# Substitutions in a nanobody against a DUF4440 domain

A phenylalanine on one strand of the target, a DUF4440 domain-containing protein from Alphaproteobacteria, lay against the nanobody's CDR3 loop, with helices and charged side chains nearby. All structures and binding effects described here were computed, and none is an experimental finding.

Target sequence: MKRAFRSASLAALFTLCAASLPALASEQDWSADQQAIADLLSNGPMGIETDFEAWASEYHDDWTVWFAGQAEPRAKIPHMQLVRDYIDGGARVVSYEAEFADIAVLGDTALARFNATEALMEADGTPRTVRYAGTDYLVRVDGAWKVRATTVAFLPEDAEE

Starting nanobody: QVKLEESGGGLVQAGGSLRLSCAASGRTFSVNAMGWFRQTPGKERELVAAIYLKTGYTHYADSVKGRFTISRDNAKSTVYLQMNSLKPEDTAVYYCAAFLYGPYIIYWGPGTQVTVSS

Predicted structure:
Amino acid sequence: MKRAFRSASLAALFTLCAASLPALASEQDWSADQQAIADLLSNGPMGIETDFEAWASEYHDDWTVWFAGQAEPRAKIPHMQLVRDYIDGGARVVSYEAEFADIAVLGDTALARFNATEALMEADGTPRTVRYAGTDYLVRVDGAWKVRATTVAFLPEDAEE
Amino acid sequence: QVKLEESGGGLVQAGGSLRLSCAASGRTFSVNAMGWFRQTPGKERELVAAIYLKTGYTHYADSVKGRFTISRDNAKSTVYLQMNSLKPEDTAVYYCAAFLYGPYIIYWGPGTQVTVSS
């Protein structure tokens, strides 16, 4: 199994895979607002280990996240604490890829729908891939887009069973 | 669809010990880690200890390090929290948690009260 995630993987992402980002490989005719939202969401949790606060600031203070199948959504602070505990325990985000299905803008609100793949390294050294469909509801606050509510539906990791 | 059942809570004097148990049932193959959170009235739940079920890797909150030990018995799908040198500050409802998909999906037990008297 190939695990070239060091400089070779990152170099390919910066040099060749920059063209594989949604906006570069097959350019969409997005408005300025659609492009700003795509830029905001394209990195996902990348960089969370070095600048957790920058990542958390993309989310509105009243943000909630609902994972499909759970009884209720989580509020921002409890969820962010769970993520911080996970990273501080030694887990790492190895890579993130999002493919936008659409970005619909209506005035100062927007809805972004996408499929995402996160590659993680667990604190115990176990690699994990998480695939999900995400829906972000966004609002403009003081000229900047913030994620106001998120719904996540996990996709099957492997359908071998 | 993971069900958690806790036991072992109760009243103990400061300096004493308790051992909590949490048995998991249902679709436990997808659970990668289990742990314990605690909550006092009006506060959010805080992580106390966690263990990765496959490897036995452990993580502890700073406030309990050296006093609490988390362990597992995979054959019984059970984790334990040995709590030594208990302090009044440890008084809380203790919740067992099972983690799926990293930190995203969590199943909770009903909670067990631990009360440490001075």
């Amino acid at each position: 199994m190939k695990r070239a995630f060091r400089s070779a993987s990152l170099a390919a992402l910066f040099t060749l895979c920059a063209a594989s980002l949604p906006a570069l490989a097959s350019e969409q005719d997005w408005s300025a607002d659609q492009q700003a939202i795509a830029d905001l969401l394209s990195n996902g949790p990348m960089g969370i280990e070095t600048d957790f606060e920058a990542w958390a600031s993309e989310y509105h203070d009243d943000w909630t996240v609902w994972f499909a199948g759970q009884a209720e959504p989580r509020a921002k602070i409890p969820h962010m604490q769970l993520v911080r505990d996970y990273i501080d325990g030694g887990a790492r985000v190895v890579s993130y890829e999002a493919e936008f299905a659409d970005i619909a803008v209506l005035g100062d609100t927007a809805l972004a729908r996408f499929n995402a793949t996160e590659a993680l390294m667990e604190a115990d050294g176990t690699p994990r891939t998480v695939r999900y469909a995400g829906t972000d509801y966004l609002v403009r606050v003081d000229g900047a887009w913030k994620v106001r509510a998120t719904t996540v539906a996990f996709l099957p990791e492997d359908a071998e069973e | 669809q993971v069900k958690l059942e806790e036991s072992g809570g109760g009243l103990v004097q400061a300096g004493g010990s308790l051992r909590l148990s949490c048995a998991a049932s249902g679709r436990t193959f997808s659970v990668n880690a289990m742990g314990w959170f605690r909550q006092t009235p009006g506060k959010e739940r805080e992580l106390v200890a966690a263990i990765y079920l496959k490897t036995g890797y452990t993580h502890y909150a700073d406030s309990v390090k050296g006093r609490f030990t988390i362990s597992r018995d995979n054959a019984k799908s059970t984790v334990y929290l040995q709590m030594n040198s208990l302090k009044p500050e440890d008084t809380a409802v203790y919740y067992c948690a099972a983690f799926l998909y990293g930190p995203y999906i969590i199943y909770w037990g009903p909670g067990t009260q631990v009360t440490v008297s001075s």

Numbering runs sequentially along each chain, without an antibody scheme. That phenylalanine was Phe154. The binder's CDR2 met the target's Glu122 to Asp124, while its framework rested on the helical stretch around Leu82. Each variant was built on and compared with the incumbent, the best design so far.

## Asn32Ala + Tyr107Ser

For binding to the target, Asn32Ala + Tyr107Ser was predicted to be detrimental. In CDR1, Asn32 had hydrogen-bonded to the target's Glu122 and lain against Arg128; alanine only grazed the arginine. Position 107 of CDR3 lost a faint contact with the target's Gln70. The missing hydrogen bond was a plausible cause, though neither substitution was tested alone.

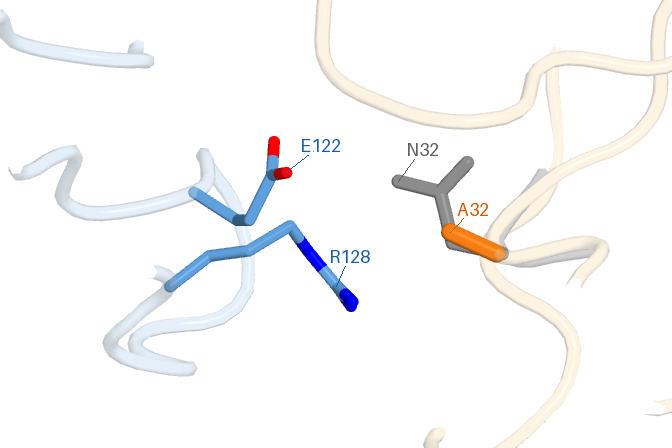
Asn32Ala near Glu122 and Arg128, with the old side chain gray, the new one orange and target residues blue. Each close-up shows one of several predicted models, with close polar atoms joined by dashes; the description keeps to bonds found in a majority of the models.

## Asn32Arg + Tyr57Arg

Asn32Arg + Tyr57Arg in the binder was expected to leave affinity essentially intact. Arg32 exchanged the bond to the target's Glu122 for a salt bridge with Glu161, but brought positive charge close to Arg128. In CDR2, Arg57 kept tyrosine's contacts and added a hydrogen bond to the target's Ala123 backbone. Gains and losses may have cancelled, and the starting design stayed.

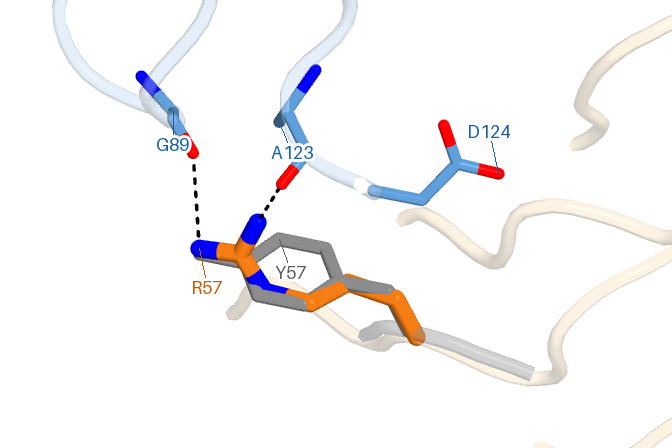
Tyr57Arg beside the target's Gly89, Ala123 and Asp124.

## Tyr101Trp + Ile106Gln

Grafting Tyr101Trp + Ile106Gln onto the incumbent greatly loosened its predicted grip. These CDR3 positions had rested on the target's Phe154 and Leu82, respectively. The variant could not be placed reliably, so there were no new contacts to interpret.

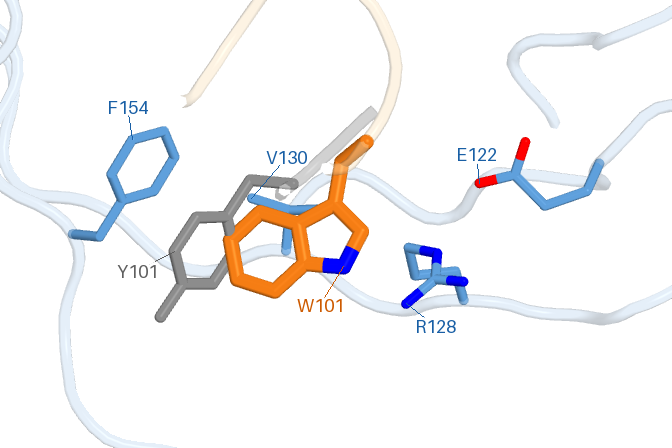
Tyr101Trp with the target's Glu122, Arg128, Val130 and Phe154.

## Tyr101Trp + Tyr107Arg

Tyr101Trp + Tyr107Arg was computed to be detrimental to binding. The larger ring reached beyond the target's Phe154 to Arg128 and Val130, while Arg107 found no lasting partner. Nearby, the binder's Tyr104 lost its backbone bond to the target's Arg74, and Ile105 slid from Gln70 and Phe154 toward Leu82. Disturbing the loop apparently cost more than the extra packing returned.

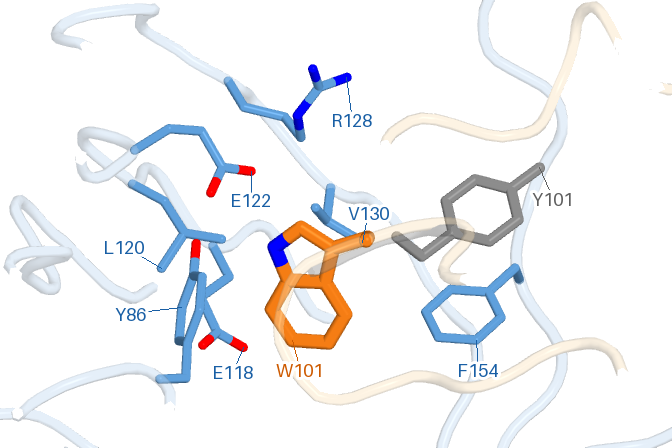
Tyr101Trp among target residues including Arg128, Val130 and Phe154.

## Tyr104Glu

Tyr104Glu was expected to lower affinity. This CDR3 tyrosine had packed against the target's Phe67 and Phe154 and hydrogen-bonded to Glu118. Glutamate kept the Phe67 contact and the backbone bond to Arg74, but lost Phe154 and set a negative charge beside Glu118. Lost packing and repulsion probably both contributed.

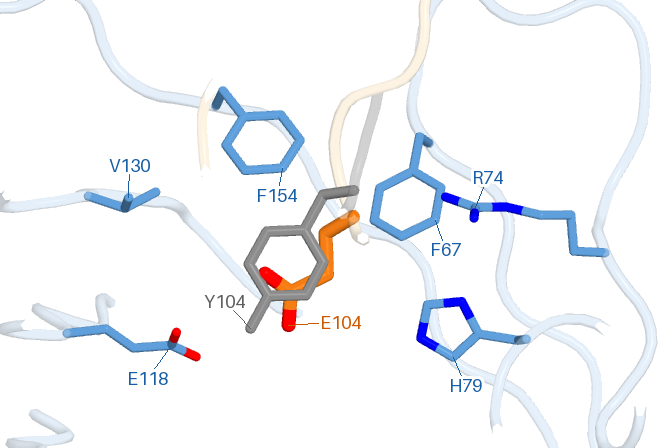
Tyr104Glu with the target's Phe67, Arg74, Glu118 and Phe154.

## Tyr52Pro

Introducing Tyr52Pro sharply weakened the modelled grip. Tyr52 in CDR2 had lain along the target's Glu122, Ala123 and Asp124, hydrogen-bonding to the glutamate. No trustworthy pose emerged. Proline lacks both the aromatic ring and the hydroxyl, and it may also have distorted the binder's backbone.

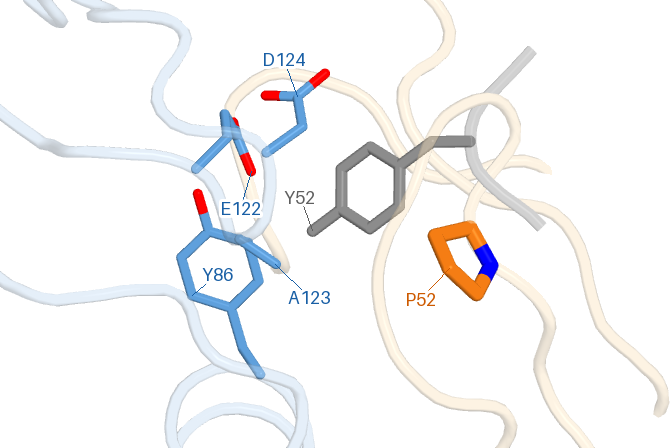
Tyr52Pro opposite the target's Tyr86, Glu122, Ala123 and Asp124.

## Asn32Ser + Ile106Thr

For binding, Asn32Ser + Ile106Thr was predicted to be harmful. Serine merely brushed the target's Glu122 and Arg128, seemingly too short to replace asparagine. Thr106 traded packing on the target's Leu82 for a hydrogen bond to Arg74. Either substitution could have been responsible.

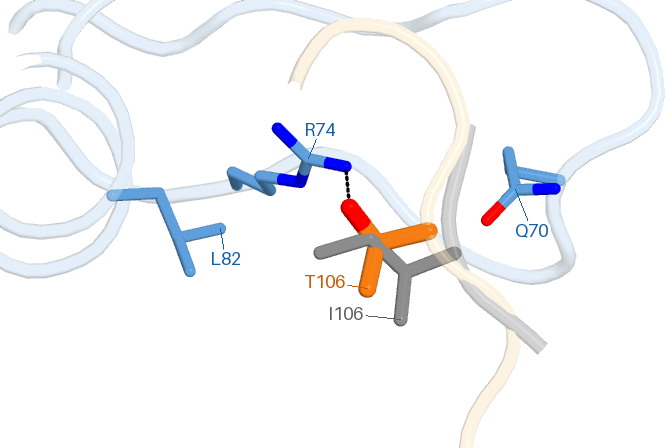
Ile106Thr near the target's Gln70, Arg74 and Leu82.

## Tyr52Phe

Tyr52Phe in the binder was expected to reduce affinity. The ring still covered the target's Glu122 to Asp124, but the hydrogen bond to Glu122 disappeared. Since only the hydroxyl had been removed, this was good evidence that the bond mattered.

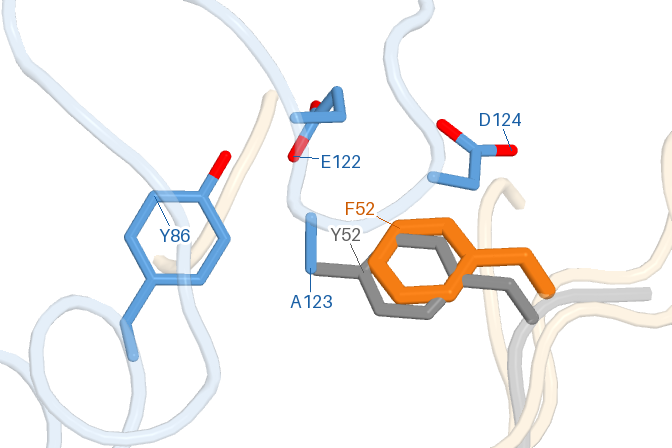
Tyr52Phe against the target's Glu122, Ala123 and Asp124.

## Ile106Val

Grafting Ile106Val onto the incumbent greatly improved its predicted grip. Position 106 gave up its packing on the target's Leu82, and its backbone now hydrogen-bonded to Gln70. Trimming one carbon may have let CDR3 settle differently, although the contacts hardly explained so large a gain. The similarly shaped threonine had not made this bond, but it was polar and had come with another substitution. This variant became the incumbent.

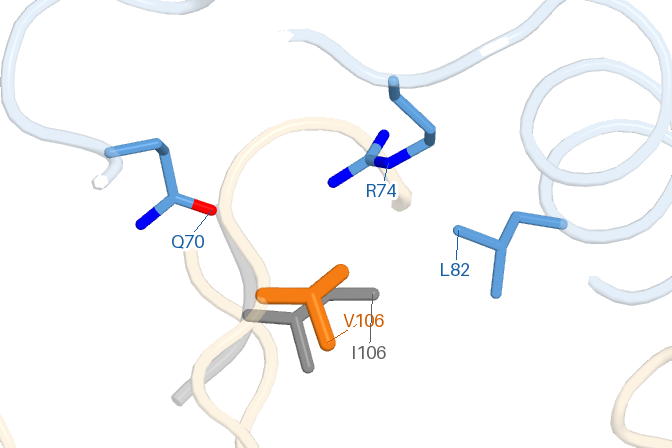
Ile106Val with the target's Gln70, Arg74 and Leu82.

## Tyr57Met + Tyr101Arg

Tyr57Met + Tyr101Arg was predicted to benefit binding. Arg101 retained the packing that tyrosine now made on the target's Val130 and Phe154 and added a salt bridge to Glu157. Met57 stayed against the target's Ala123 and Asp124 but lost the bond to the Gly89 backbone, and the binder's Asn32 and Pro103 also shed contacts. The salt bridge was the likeliest source of the gain, though it was not isolated. Both substitutions were carried forward.

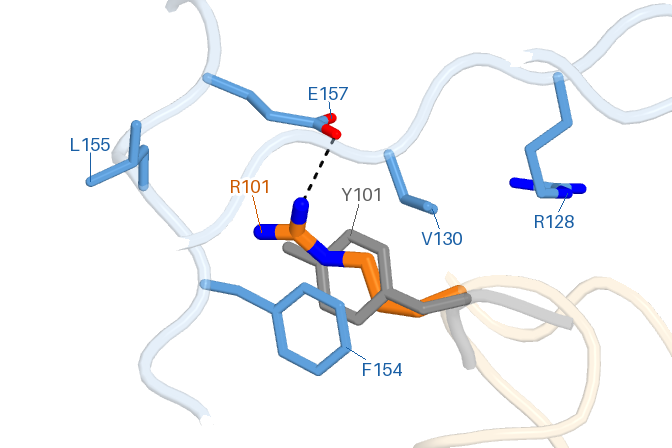
Tyr101Arg beside the target's Val130, Phe154, Leu155 and Glu157.

## Phe29Ser + Asn32His

Phe29Ser + Asn32His in CDR1 was expected to raise affinity. Ser29 relinquished phenylalanine's contact with the target's Glu160. His32 lay against the target's Arg128, as asparagine had in the incumbent, where it no longer bonded to Glu122. The contacts did not explain the improvement. The pair joined the incumbent.

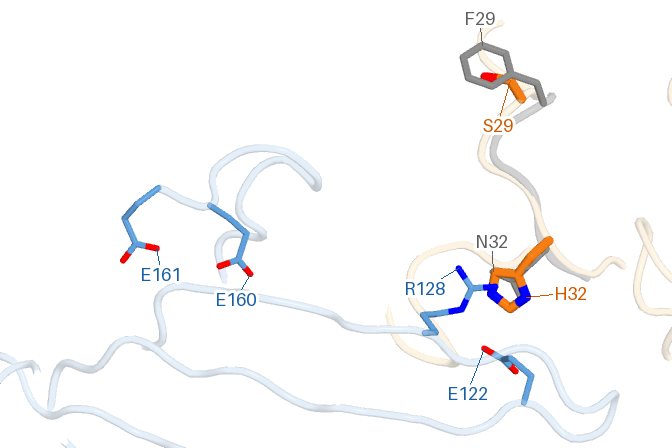
Asn32His and Phe29Ser with the target's Glu122, Arg128, Glu160 and Glu161.

## Tyr104Asn + Tyr107Phe

Adding Tyr104Asn + Tyr107Phe severely loosened the computed grip, and no dependable pose was found. Tyr104 had been nestled among the target's Phe67, His79, Glu118 and Phe154, whereas Tyr107 had only skimmed Gln70. Losing the ring at 104 was therefore the stronger suspect.

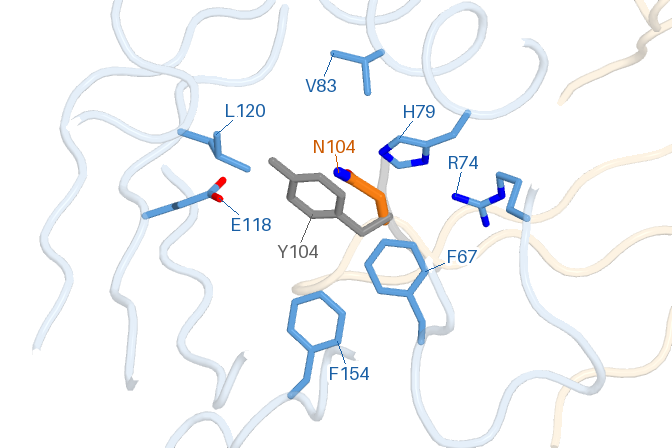
Tyr104Asn, laid onto the incumbent's pose, near the target's Phe67, His79, Glu118 and Phe154.

## Phe99Thr + Pro103Phe

For binding, Phe99Thr + Pro103Phe in CDR3 was predicted to be highly detrimental. Thr99 nearly lost hold of the target's Leu82. Phe103 extended proline's contact with the target's Tyr86 to His79, Leu82 and Val83, and its backbone bonded to Arg74. However, the nanobody shifted, taking Tyr52 off the target's Glu122 and His32 off Arg128. New local and framework contacts apparently could not compensate.

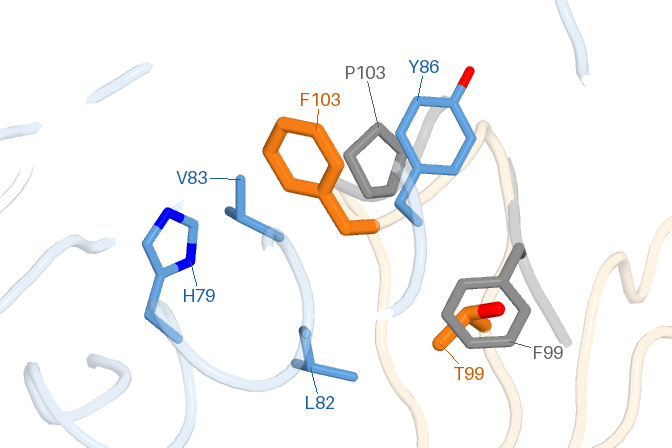
Pro103Phe and Phe99Thr against the target's His79, Leu82, Val83 and Tyr86.

## His32Asn + Ala33Lys

His32Asn + Ala33Lys was expected to leave affinity about the same. Asparagine kept the packing on the target's Arg128 and added a hydrogen bond to it. Lys33 just reached the target's Tyr86, where alanine had made no stable contact. Histidine thus seemed dispensable, but the incumbent stayed.

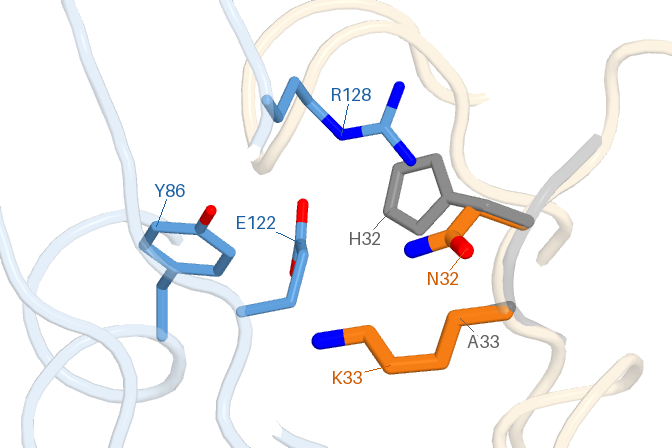
His32Asn and Ala33Lys near the target's Tyr86, Glu122 and Arg128.

## Tyr104Trp + Ile105Asn

Grafting Tyr104Trp + Ile105Asn onto the incumbent greatly weakened its predicted grip. Tryptophan preserved tyrosine's contacts and also reached the target's Val83 and Val130. Asn105 hydrogen-bonded to the target's Gln70 and still met Phe154, but left Phe67. Elsewhere, the binder's His59, Phe99 and Arg101 lost contacts with the target's Gly89, Leu82 and Leu155, respectively. Crowding at 104, polarity at 105, or both could have been to blame.

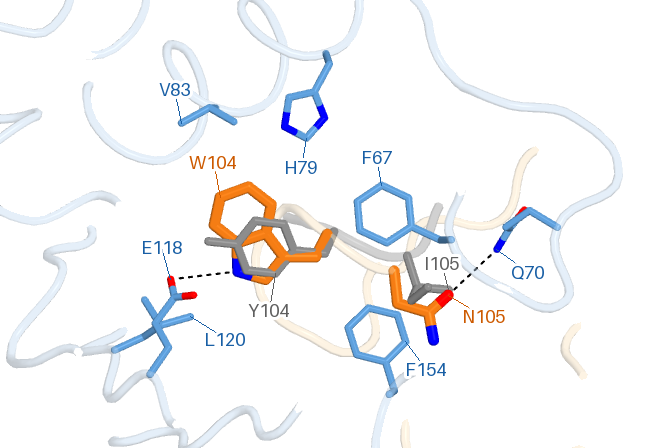
Tyr104Trp and Ile105Asn with the target's Phe67, Gln70, Glu118 and Phe154.

## What the target wants from a binder

The best design carried Phe29Ser + Asn32His + Tyr57Met + Tyr101Arg + Ile106Val. It had a confidently modelled interface and was predicted to bind far better than the starting nanobody.

Final sequence: QVKLEESGGGLVQAGGSLRLSCAASGRTSSVHAMGWFRQTPGKERELVAAIYLKTGMTHYADSVKGRFTISRDNAKSTVYLQMNSLKPEDTAVYYCAAFLRGPYIVYWGPGTQVTVSS

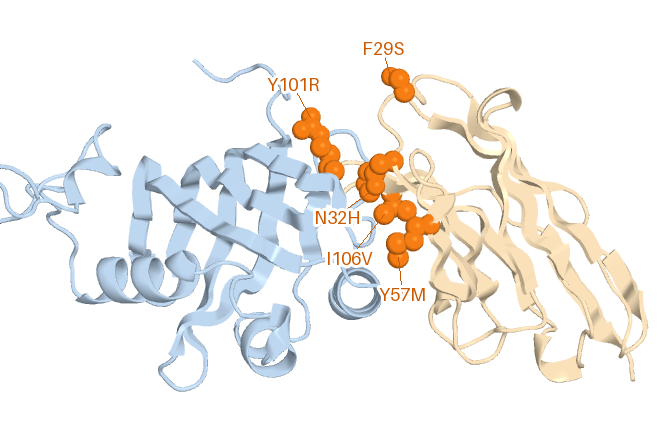
The final complex, with the target pale blue, the binder pale orange and the substituted side chains as orange spheres.

The predictions favored a CDR3 that covered the target's Phe67 and Phe154 with Tyr104 and Ile105, the tyrosine also bonding to Glu118. Valine at 106, its backbone bonded to the target's Gln70, gave the clearest gain. Arginine at 101 appeared to suit the target's Val130, Phe154 and Glu157, offering both a long aliphatic stem and a positive tip. In CDR2, position 52 called for tyrosine, with its hydroxyl on the target's Glu122. Position 57 seemed tolerant of different long side chains, and 32 accepted histidine or asparagine against the target's Arg128.

The predictions argued against an acid at 104 and against phenylalanine or proline at 52. On weaker evidence from paired substitutions, they also discouraged very short side chains at 32, small polar ones at 99 and 104 to 106, and larger rings at 101, 103 or 104. Those rings touched more of the target, but the gains came with contacts lost elsewhere.